The target is the thiamine biosynthesis protein ThiS from Chloroflexota: MEVIINGKATEIHQSMSIVDYLTSIGFDKKVSIAVAINGEIIPKGEYGETQLKTGDSMEVVRAIGGG

The starting binder is an antibody Fv: VH: EVQLQQSGAEIVRSGASVKLSCAASGFSFDKLLIHWVKQRPEQGLEWIGWIAQDDVVIAYAPKFQGKATMTADTSSNTAYLQLSRLTSEDTAVYFCNGRRRSRRAPKNNYWGQGTTLTVSS VL: DVLMTQTPLSLPVSLGDQASISCRSSQSLLRSDGGQSLEWYLQKPGQSPKLLIYKVSNRFSGVPDRFSGSGSGTDFTLKISRVEAEDLGVYYCFQKRILNSTFGGGTKLEIK

Predicted starting complex, target first:
């Protein structure tokens, strides 16, 4: 299925959560990030419950120390 | 019913620090995204930043980096805004705004009543 | 920072008039999904702001249908089809980005 990640069309496996995606790209858990789906900020504790859907726009950015 | 109750008005001397609070009731505080907003007398709204309590992820507007410190205590359902090295420019009403993630649309948008901070010289 | 410029700064009206408030962003707000995280707020004197419109054109719960939002890219408009006394106050547009959100400067809707 296709999603837009940081403005780039990206093919991902069906039924992936945010945490599944981050794991699939080898994300280092020590890096602080912020994630938004379709303009809505997702708390980190909800990454495992938040499923990505075809046509979603996700922004993943480094949260650099309070700002 | 969800309510955000902010701490009472403060008068603080220039150069000092102050810590303002925003307490949530009627909802799981750990599921709220808390924004802080500043409004100087007879001026518009300024976004300070947001904090997500369940993982302590924080973003600040560049203007407030180094001035504002946001924290939260999930055991007391309270978010805090600390302002340091106070000047007359910090005299303002400060609002907290709580938002819950919803399925791609805002489901909730709660505002505290505001806290008036006066910085005296 | 994305600068949000509102016009007019003050909008005097008679009750029953149509009102139109403009908001312009210094950068396109268009996301890759075609959506735009632009909101409109009303602040009445002595009160906290209240959400009226989200994602450009969607009315928040309880907001009367005389309020409508439109626009795309850098140019956005809030319209009030028939102004009522309860609509008076200051209107703000707000762009929501994950690391830096910004308010417009405000438009005061007031009686002529």
């Amino acid at each position: 299925m296709e999603v837009i990640i940081n403005g780039k069309a990206t093919e991902i496996h069906q039924s992936m959560s945010i945490v599944d995606y981050l794991t699939s790209i080898g994300f280092d858990k020590k890096v602080s990030i912020a994630v938004a789906i379709n303009g809505e900020i997702i708390p980190k504790g909800e990454y495992g419950e938040t499923q990505l859907k075809t046509g979603d726009s996700m922004e993943v950015v480094r949260a650099i120390g309070g700002g | 019913e969800v309510q955000l109750q902010q701490s009472g008005a403060e008068i603080v001397r220039s150069g000092a620090s102050v810590k303002l609070s925003c307490a949530a009731s009627g909802f799981s505080f750990d599921k709220l995204l808390i924004h802080w907003v500043k409004q100087r007398p007879e001026q518009g709204l300024e976004w300070i930043g947001w904090i997500a309590q369940d993982d302590v992820v924080i973003a600040y507007a560049p203007k407030f980096q180094g001035k504002a410190t946001m924290t939260a205590d999930t055991s007391s359902n309270t978010a805090y805004l600390q302002l340091s090295r106070l000047t007359s420019e910090d005299t303002a009403v400060y609002f907290c705004n709580g938002r819950r993630r919803s399925r791609r649309a805002p489901k909730n948008n709660y505002w505290g009543q505001g806290t008036t901070l006066t910085v005296s010289s | 920072d994305v600068l949000m410029t509102q016009t007019p700064l003050s909008l005097p009206v008679s009750l029953g008039d149509q009102a139109s408030i403009s908001c312009r962003s210094s950068q396109s707000l268009l996301r890759s999904d075609g959506g735009q995280s632009l909101e409109w707020y009303l602040q009445k004197p002595g009160q906290s702001p209240k959400l009226l419109i989200y994602k450009v054109s969607n009315r928040f719960s309880g907001v009367p249908d005389r309020f409508s939002g439109s626009g795309s890219g850098t140019d956005f408009t809030l319209k009030i089809s028939r102004v009522e006394a309860e609509d008076l106050g200051v209107y703000y547009c707000f762009q929501k980005r994950i690391l830096n959100s910004t308010f417009g400067g405000g438009t005061k809707l007031e009686i002529k």

The site runs from the target's strand at Ile33 to Ile37, through a loop at Asn38 to Pro43, into a short helical stretch around Glu46. It also takes in residues near Asp56 to Val61 and the glycine-rich tail, Ile64 to Gly67. Binder residues are marked VH or VL and numbered sequentially along each chain, and unmarked residues belong to the target.

All structures and binding effects here come from computation, not experiment. Each design is compared with the baseline, the best design so far. At first that is the starting Fv, which the modelling cannot place reliably on the target.

What does VL R31T + S37P do? It removes a charge from CDR-L1 and adds a proline, at positions with no dependable contacts to go on.

Prediction: The effect is negative. The Fv still has no settled placement, so contacts cannot explain the decline.

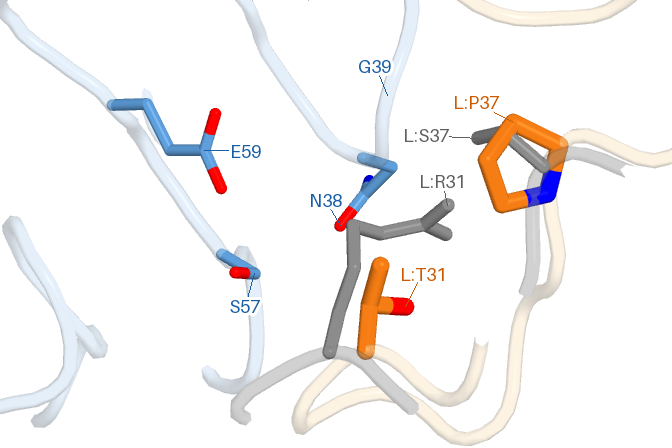
VL R31T + S37P near target Asn38, Gly39, Ser57 and Glu59, with old side chains in gray, new ones in orange and target residues in blue. The close-ups each come from a single predicted structure, whose polar contacts are dashed; the text follows the consensus of the predictions, so the two can differ.

How does VH L33F + VL I98L fare? One hydrophobic side chain grows in CDR-H1 and another changes shape in CDR-L3. Neither old residue has a known partner.

Prediction: This is a poorer predicted binder. Its placement remains uncertain, and neither mutation can be singled out.

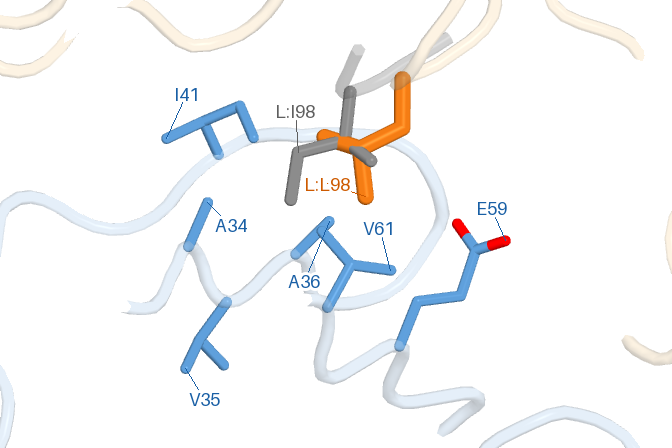
VL I98L with target Ala34, Val35, Ala36, Ile41, Glu59 and Val61.

What about VL I98Y alone? A large aromatic replaces the same isoleucine, whose contacts are still undefined.

Prediction: The mutation is predicted to be damaging. Tyrosine appears less suitable than isoleucine here, though there is no trustworthy structure to say why.

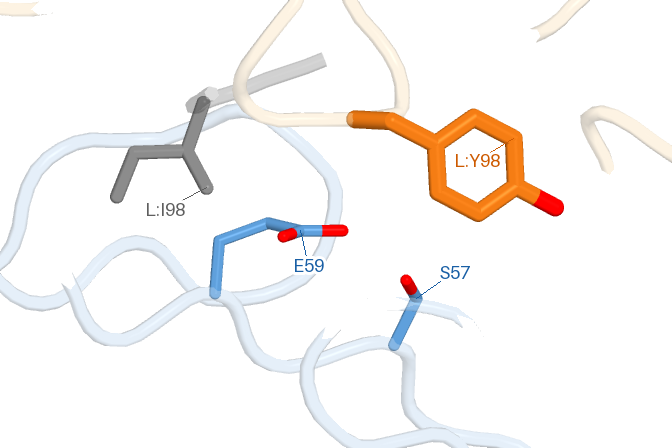
VL I98Y near target Ser57 and Glu59, with the old binder overlaid on the new pose.

What happens with VH D55E + R104Y? An acidic side chain lengthens in CDR-H2, and an arginine turns aromatic in CDR-H3. Neither has established contacts beforehand.

Prediction: The pair is tolerated, with no clear gain. VH Glu55 forms a salt bridge with Lys44, while VH Tyr104 rests against Asn38 and hydrogen-bonds to Asp56. These plausible contacts do not add up to an advantage, and the baseline stays.

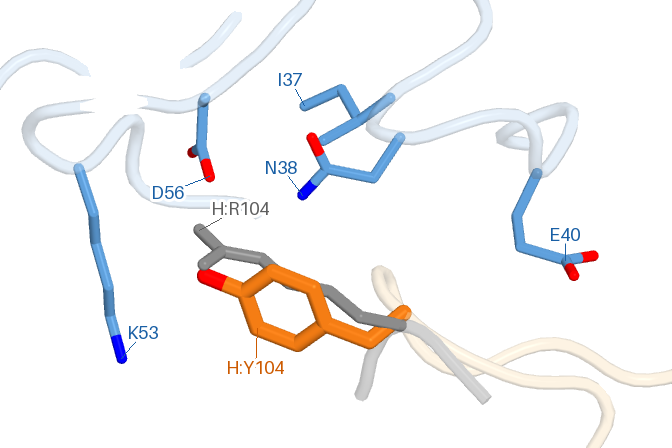
VH R104Y with target Ile37, Asn38, Glu40, Lys53 and Asp56.

How do VH D54Y + VL R31H affect things? Both replace charged residues, so far without assigned partners, with rings.

Prediction: The effect is negative. No reliable binding arrangement emerges, leaving the cause open.

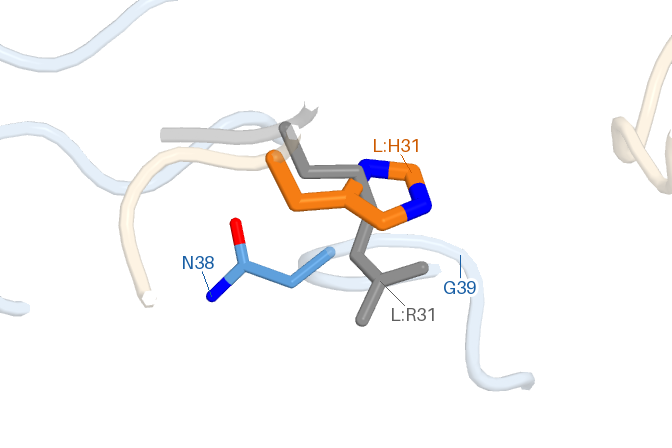
VL R31H near target Asn38 and Gly39, with the old binder overlaid on the new pose.

What comes of VH D55S + P106L? CDR-H2 loses a negative charge and CDR-H3 loses a proline, again with no earlier contacts to consult.

Prediction: The effect is neutral. The position of the Fv stays unresolved, and the starting sequence remains the baseline.

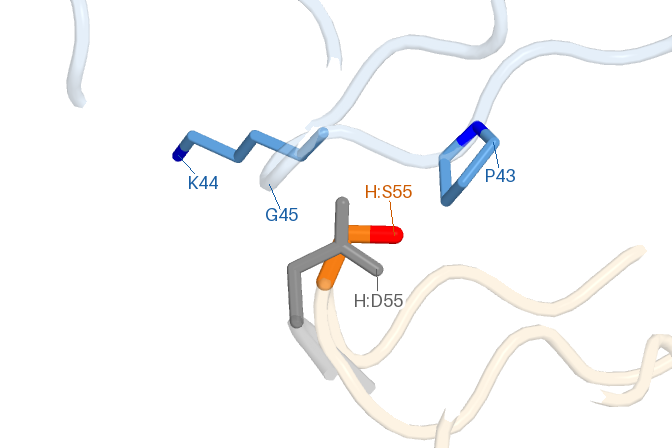
VH D55S with target Pro43, Lys44 and Gly45.

What does VH I58A do? It trims a branched CDR-H2 side chain, with no known partner, to a methyl group.

Prediction: The effect is strongly positive, and this design becomes the baseline. The Fv now has a defined position, with the backbone of VH Ala58 hydrogen-bonded to the backbone of Ile64. Since that bond needs no side chain, the likely explanation is that removing bulk lets CDR-H2 lie close against the target's tail.

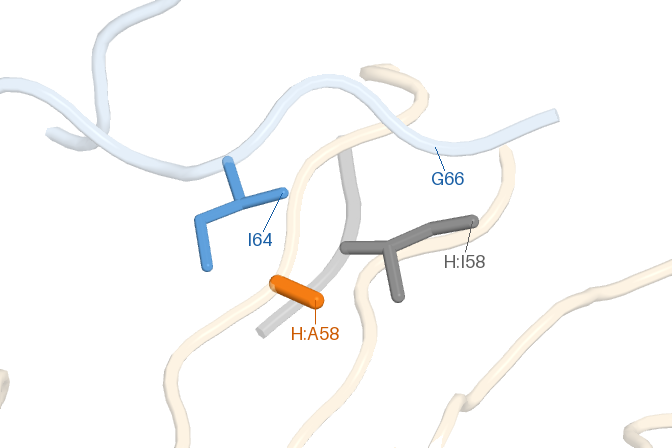
VH I58A with target Ile64 and Gly66.

How does VH R101Y + VL G35P fare? VH Arg101 lies against Ile41 and Pro43, while VL Gly35 has no consistent contact with the target.

Prediction: This is a much poorer predicted binder. VH Tyr101 meets Glu40, Ile42 and Thr50, and VL Pro35 only grazes Asn38. Salt bridges appear from VH Arg100 to Glu46 and from VL Arg31 to Glu59. However, VH Asp55 loses its hydrogen bond to the Lys44 backbone, and VH Val56 and Val57 lose their packing on the tail. That loosening of CDR-H2 may be the cost, but either mutation could be responsible.

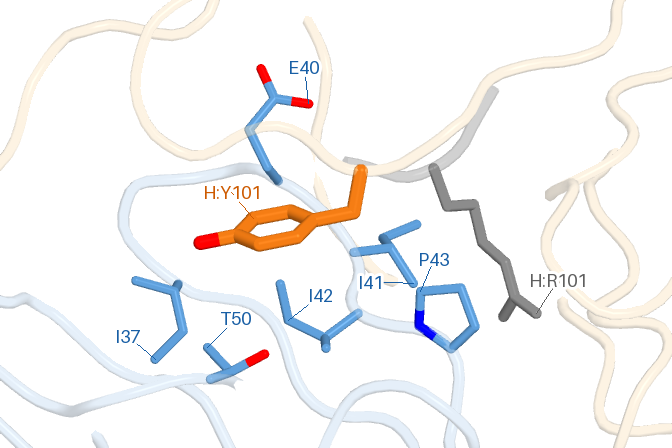
VH R101Y with target Ile37, Glu40, Ile41, Ile42, Pro43 and Thr50.

What about VH V56G + K107V? VH Val56 sits against Gly66 and Gly67 and shares a backbone hydrogen bond with Gly66. VH Lys107 has no lasting contact.

Prediction: The pair is tolerated but not kept. VH Gly56 merely brushes the tail, VH Val107 finds no steady partner, and VH Asp55 loses its bond to Lys44. The valine's contacts seem dispensable in this setting.

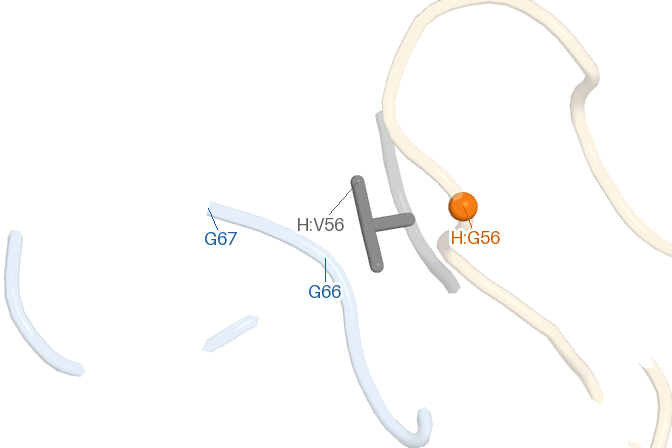
VH V56G with target Gly66 and Gly67.

What happens with VH L33I + R101Y? Both old residues touch Ile41, and VH Arg101 also reaches Pro43.

Prediction: The combination is predicted to be advantageous and becomes the baseline. VH Ile33 covers Ile41 and Pro43, while VH Tyr101 packs against Ile37, Glu40 and Ile42. VH Lys31 gains contact with Glu46 and a salt bridge to Glu49, and VH Asp54 bonds to the Gly45 backbone. Some contacts go, including VH Asp55 with Lys44, VL Asp33 with Asn38 and VL Ile98 with Ile41. Better coverage of the hydrophobic loop may explain the gain, although the mutations share the credit. Tyrosine at VH 101 is evidently not harmful in every context.

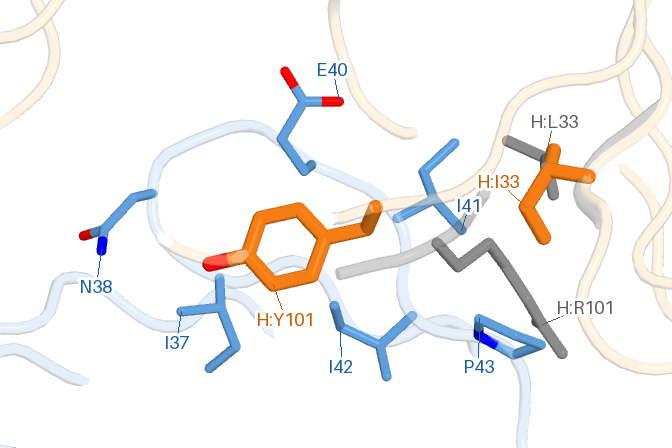
VH L33I + R101Y with target Ile37, Asn38 and Glu40 to Pro43, the old binder overlaid on the new pose.

What does VL D33N + G35P do? VL Asp33 rests on Ser57, and VL Gly35 still has no regular partner.

Prediction: The effect is negative. VL Asn33 shifts to Ile4, VL Pro35 meets Asn38, and VL Arg31 pairs with Glu59. Meanwhile VH Lys31 lets go of Glu46 and Glu49, and VH Val56 loses its packing on Gly66. Both designs containing G35P decline and lose VH contacts, so proline may reshape CDR-L1 and shift the whole Fv. It is never tested alone, though.

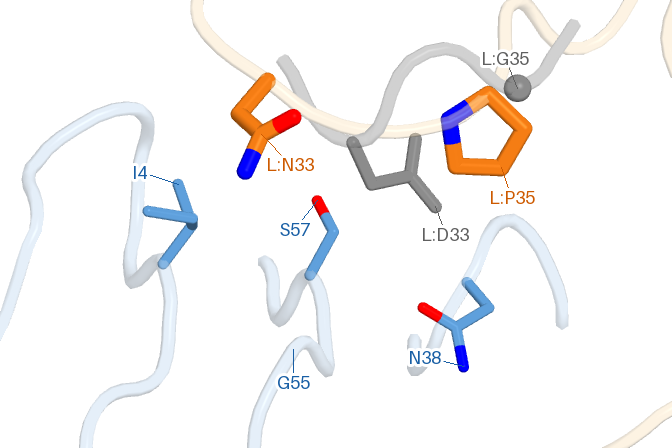
VL D33N + G35P with target Ile4, Asn38, Gly55 and Ser57.

How does VH R104P + K107V fare? It removes positive charges from CDR-H3 at positions that do not steadily touch the target.

Prediction: The effect is neutral, so the baseline holds. VH Pro104 stays uninvolved and VH Val107 skims Glu40. VH Ala58 and Tyr60 lose their contacts with Ile64, and VL Arg31 leaves Gly39. The contacts do not explain why these losses cost so little.

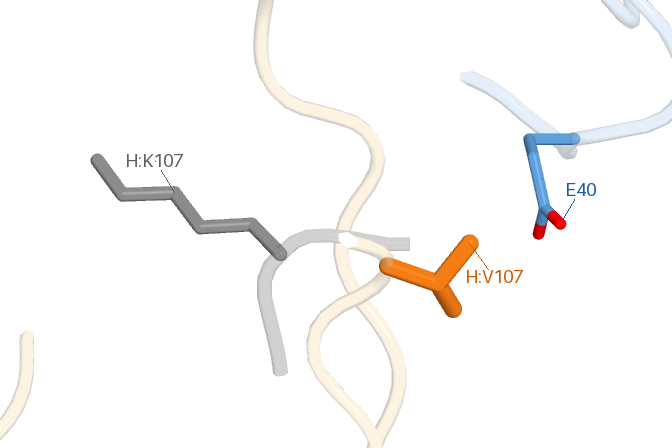
VH K107V near target Glu40, with the old binder overlaid on the new pose.

What comes of VH K31R + V56G? VH Lys31 lies against Glu46 and forms a salt bridge with Glu49. VH Val56 packs against Gly66 and bonds to its backbone.

Prediction: This is a better predicted binder and the new baseline. VH Arg31 forms salt bridges with both Glu46 and Glu49, while VH Gly56 only lightly touches the tail. VH Asp54 gains contact with Pro43, VH Tyr101 loses Ile37, and a potentially repulsive approach of VL Glu39 to Glu40 disappears. Arginine's broad charged group suits a pair of carboxylates, and V56G gave no gain in its earlier pairing. That points toward K31R without isolating it.

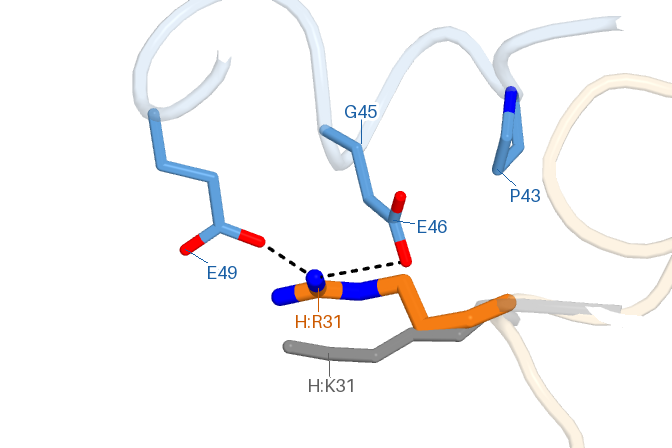
VH K31R with target Pro43, Gly45, Glu46 and Glu49.

What about VH Y101L? The tyrosine, now against Glu40 and Ile42, gives way to a smaller aliphatic side chain.

Prediction: The mutation is tolerated, with no advantage, and tyrosine stays. VH Leu101 retains only Glu40, and VH Arg100 loses its salt bridge to Glu46. VH Arg104 takes over from VH Arg103 beside Gln51 and Lys53. The aromatic ring appears not to be essential.

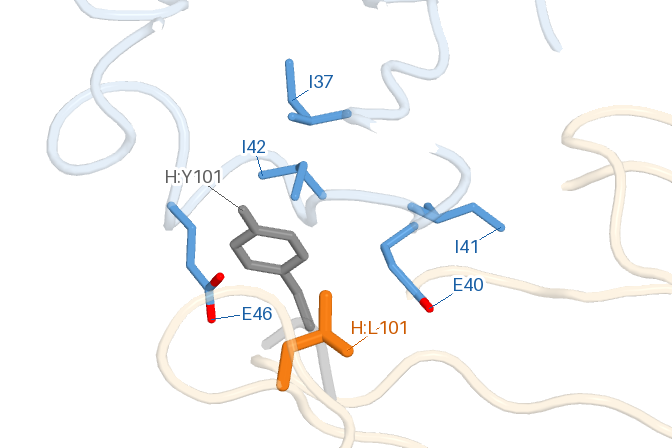
VH Y101L with target Ile37, Glu40, Ile41, Ile42 and Glu46.

What happens with VL R31F + S32G? VL Arg31 lies along Asn38 and Gly39, hydrogen-bonding to the Asn38 backbone, and VL Ser32 touches Ile4.

Prediction: The effect is neutral, and the pair is not kept. VL Phe31 covers Asn38, Gly39 and Ser57, while the VL Gly32 backbone bonds to Gly55 and Ser57. VH Val57 and Tyr101 also gain packing, but the VH Arg31 bridge to Glu49 and the VH Ala58 and Tyr60 contacts with Ile64 disappear. Gains and losses may simply cancel.

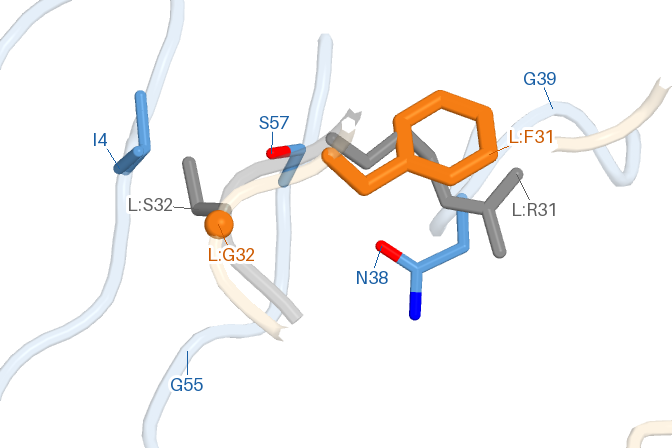
VL R31F + S32G with target Ile4, Asn38, Gly39, Gly55 and Ser57, the old binder overlaid on the new pose.

The best design overall carries VH K31R + L33I + V56G + I58A + R101Y, with VL unchanged. It is a far better predicted binder than the start, with a confidently modelled interface: VH: EVQLQQSGAEIVRSGASVKLSCAASGFSFDRLIIHWVKQRPEQGLEWIGWIAQDDGVAAYAPKFQGKATMTADTSSNTAYLQLSRLTSEDTAVYFCNGRRYSRRAPKNNYWGQGTTLTVSS VL: DVLMTQTPLSLPVSLGDQASISCRSSQSLLRSDGGQSLEWYLQKPGQSPKLLIYKVSNRFSGVPDRFSGSGSGTDFTLKISRVEAEDLGVYYCFQKRILNSTFGGGTKLEIK

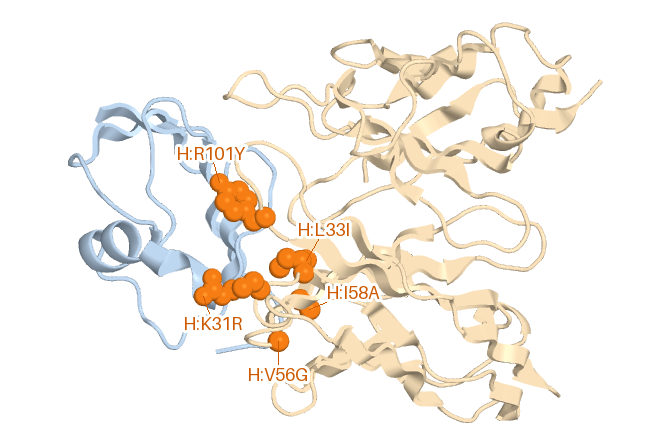
The final complex, with the target pale blue, the binder pale orange and side chains that differ from the start as orange spheres.

For this target, the predictions most clearly favor a small residue at VH 58, where alanine's backbone pairs with Ile64, flanked by VH Val57 and Tyr60 on the tail. They also favor hydrophobic cover for the central loop and strand. VH Ile33 and Trp50 sit on Ile41, tyrosine or leucine works at VH 101, and VL Ile98 and Leu99 cover the strand surface around Val61.

Around that core, the modelled interface matches positive charges to acids: VH Arg31 to Glu46 and Glu49, VH Arg100 to Glu46, VH Arg103 to Asp56, and VL Lys96 to Glu40. VH Asp54 and VL Arg31 add hydrogen bonds to the target's backbone. VH 56, 104 and 107 look permissive.

The predictions argue against returning to isoleucine at VH 58 and, less firmly, against proline at VL 35 or tyrosine at VL 98. They also caution against judging a mutation by its own new contacts, since local gains here often come with losses elsewhere in the interface.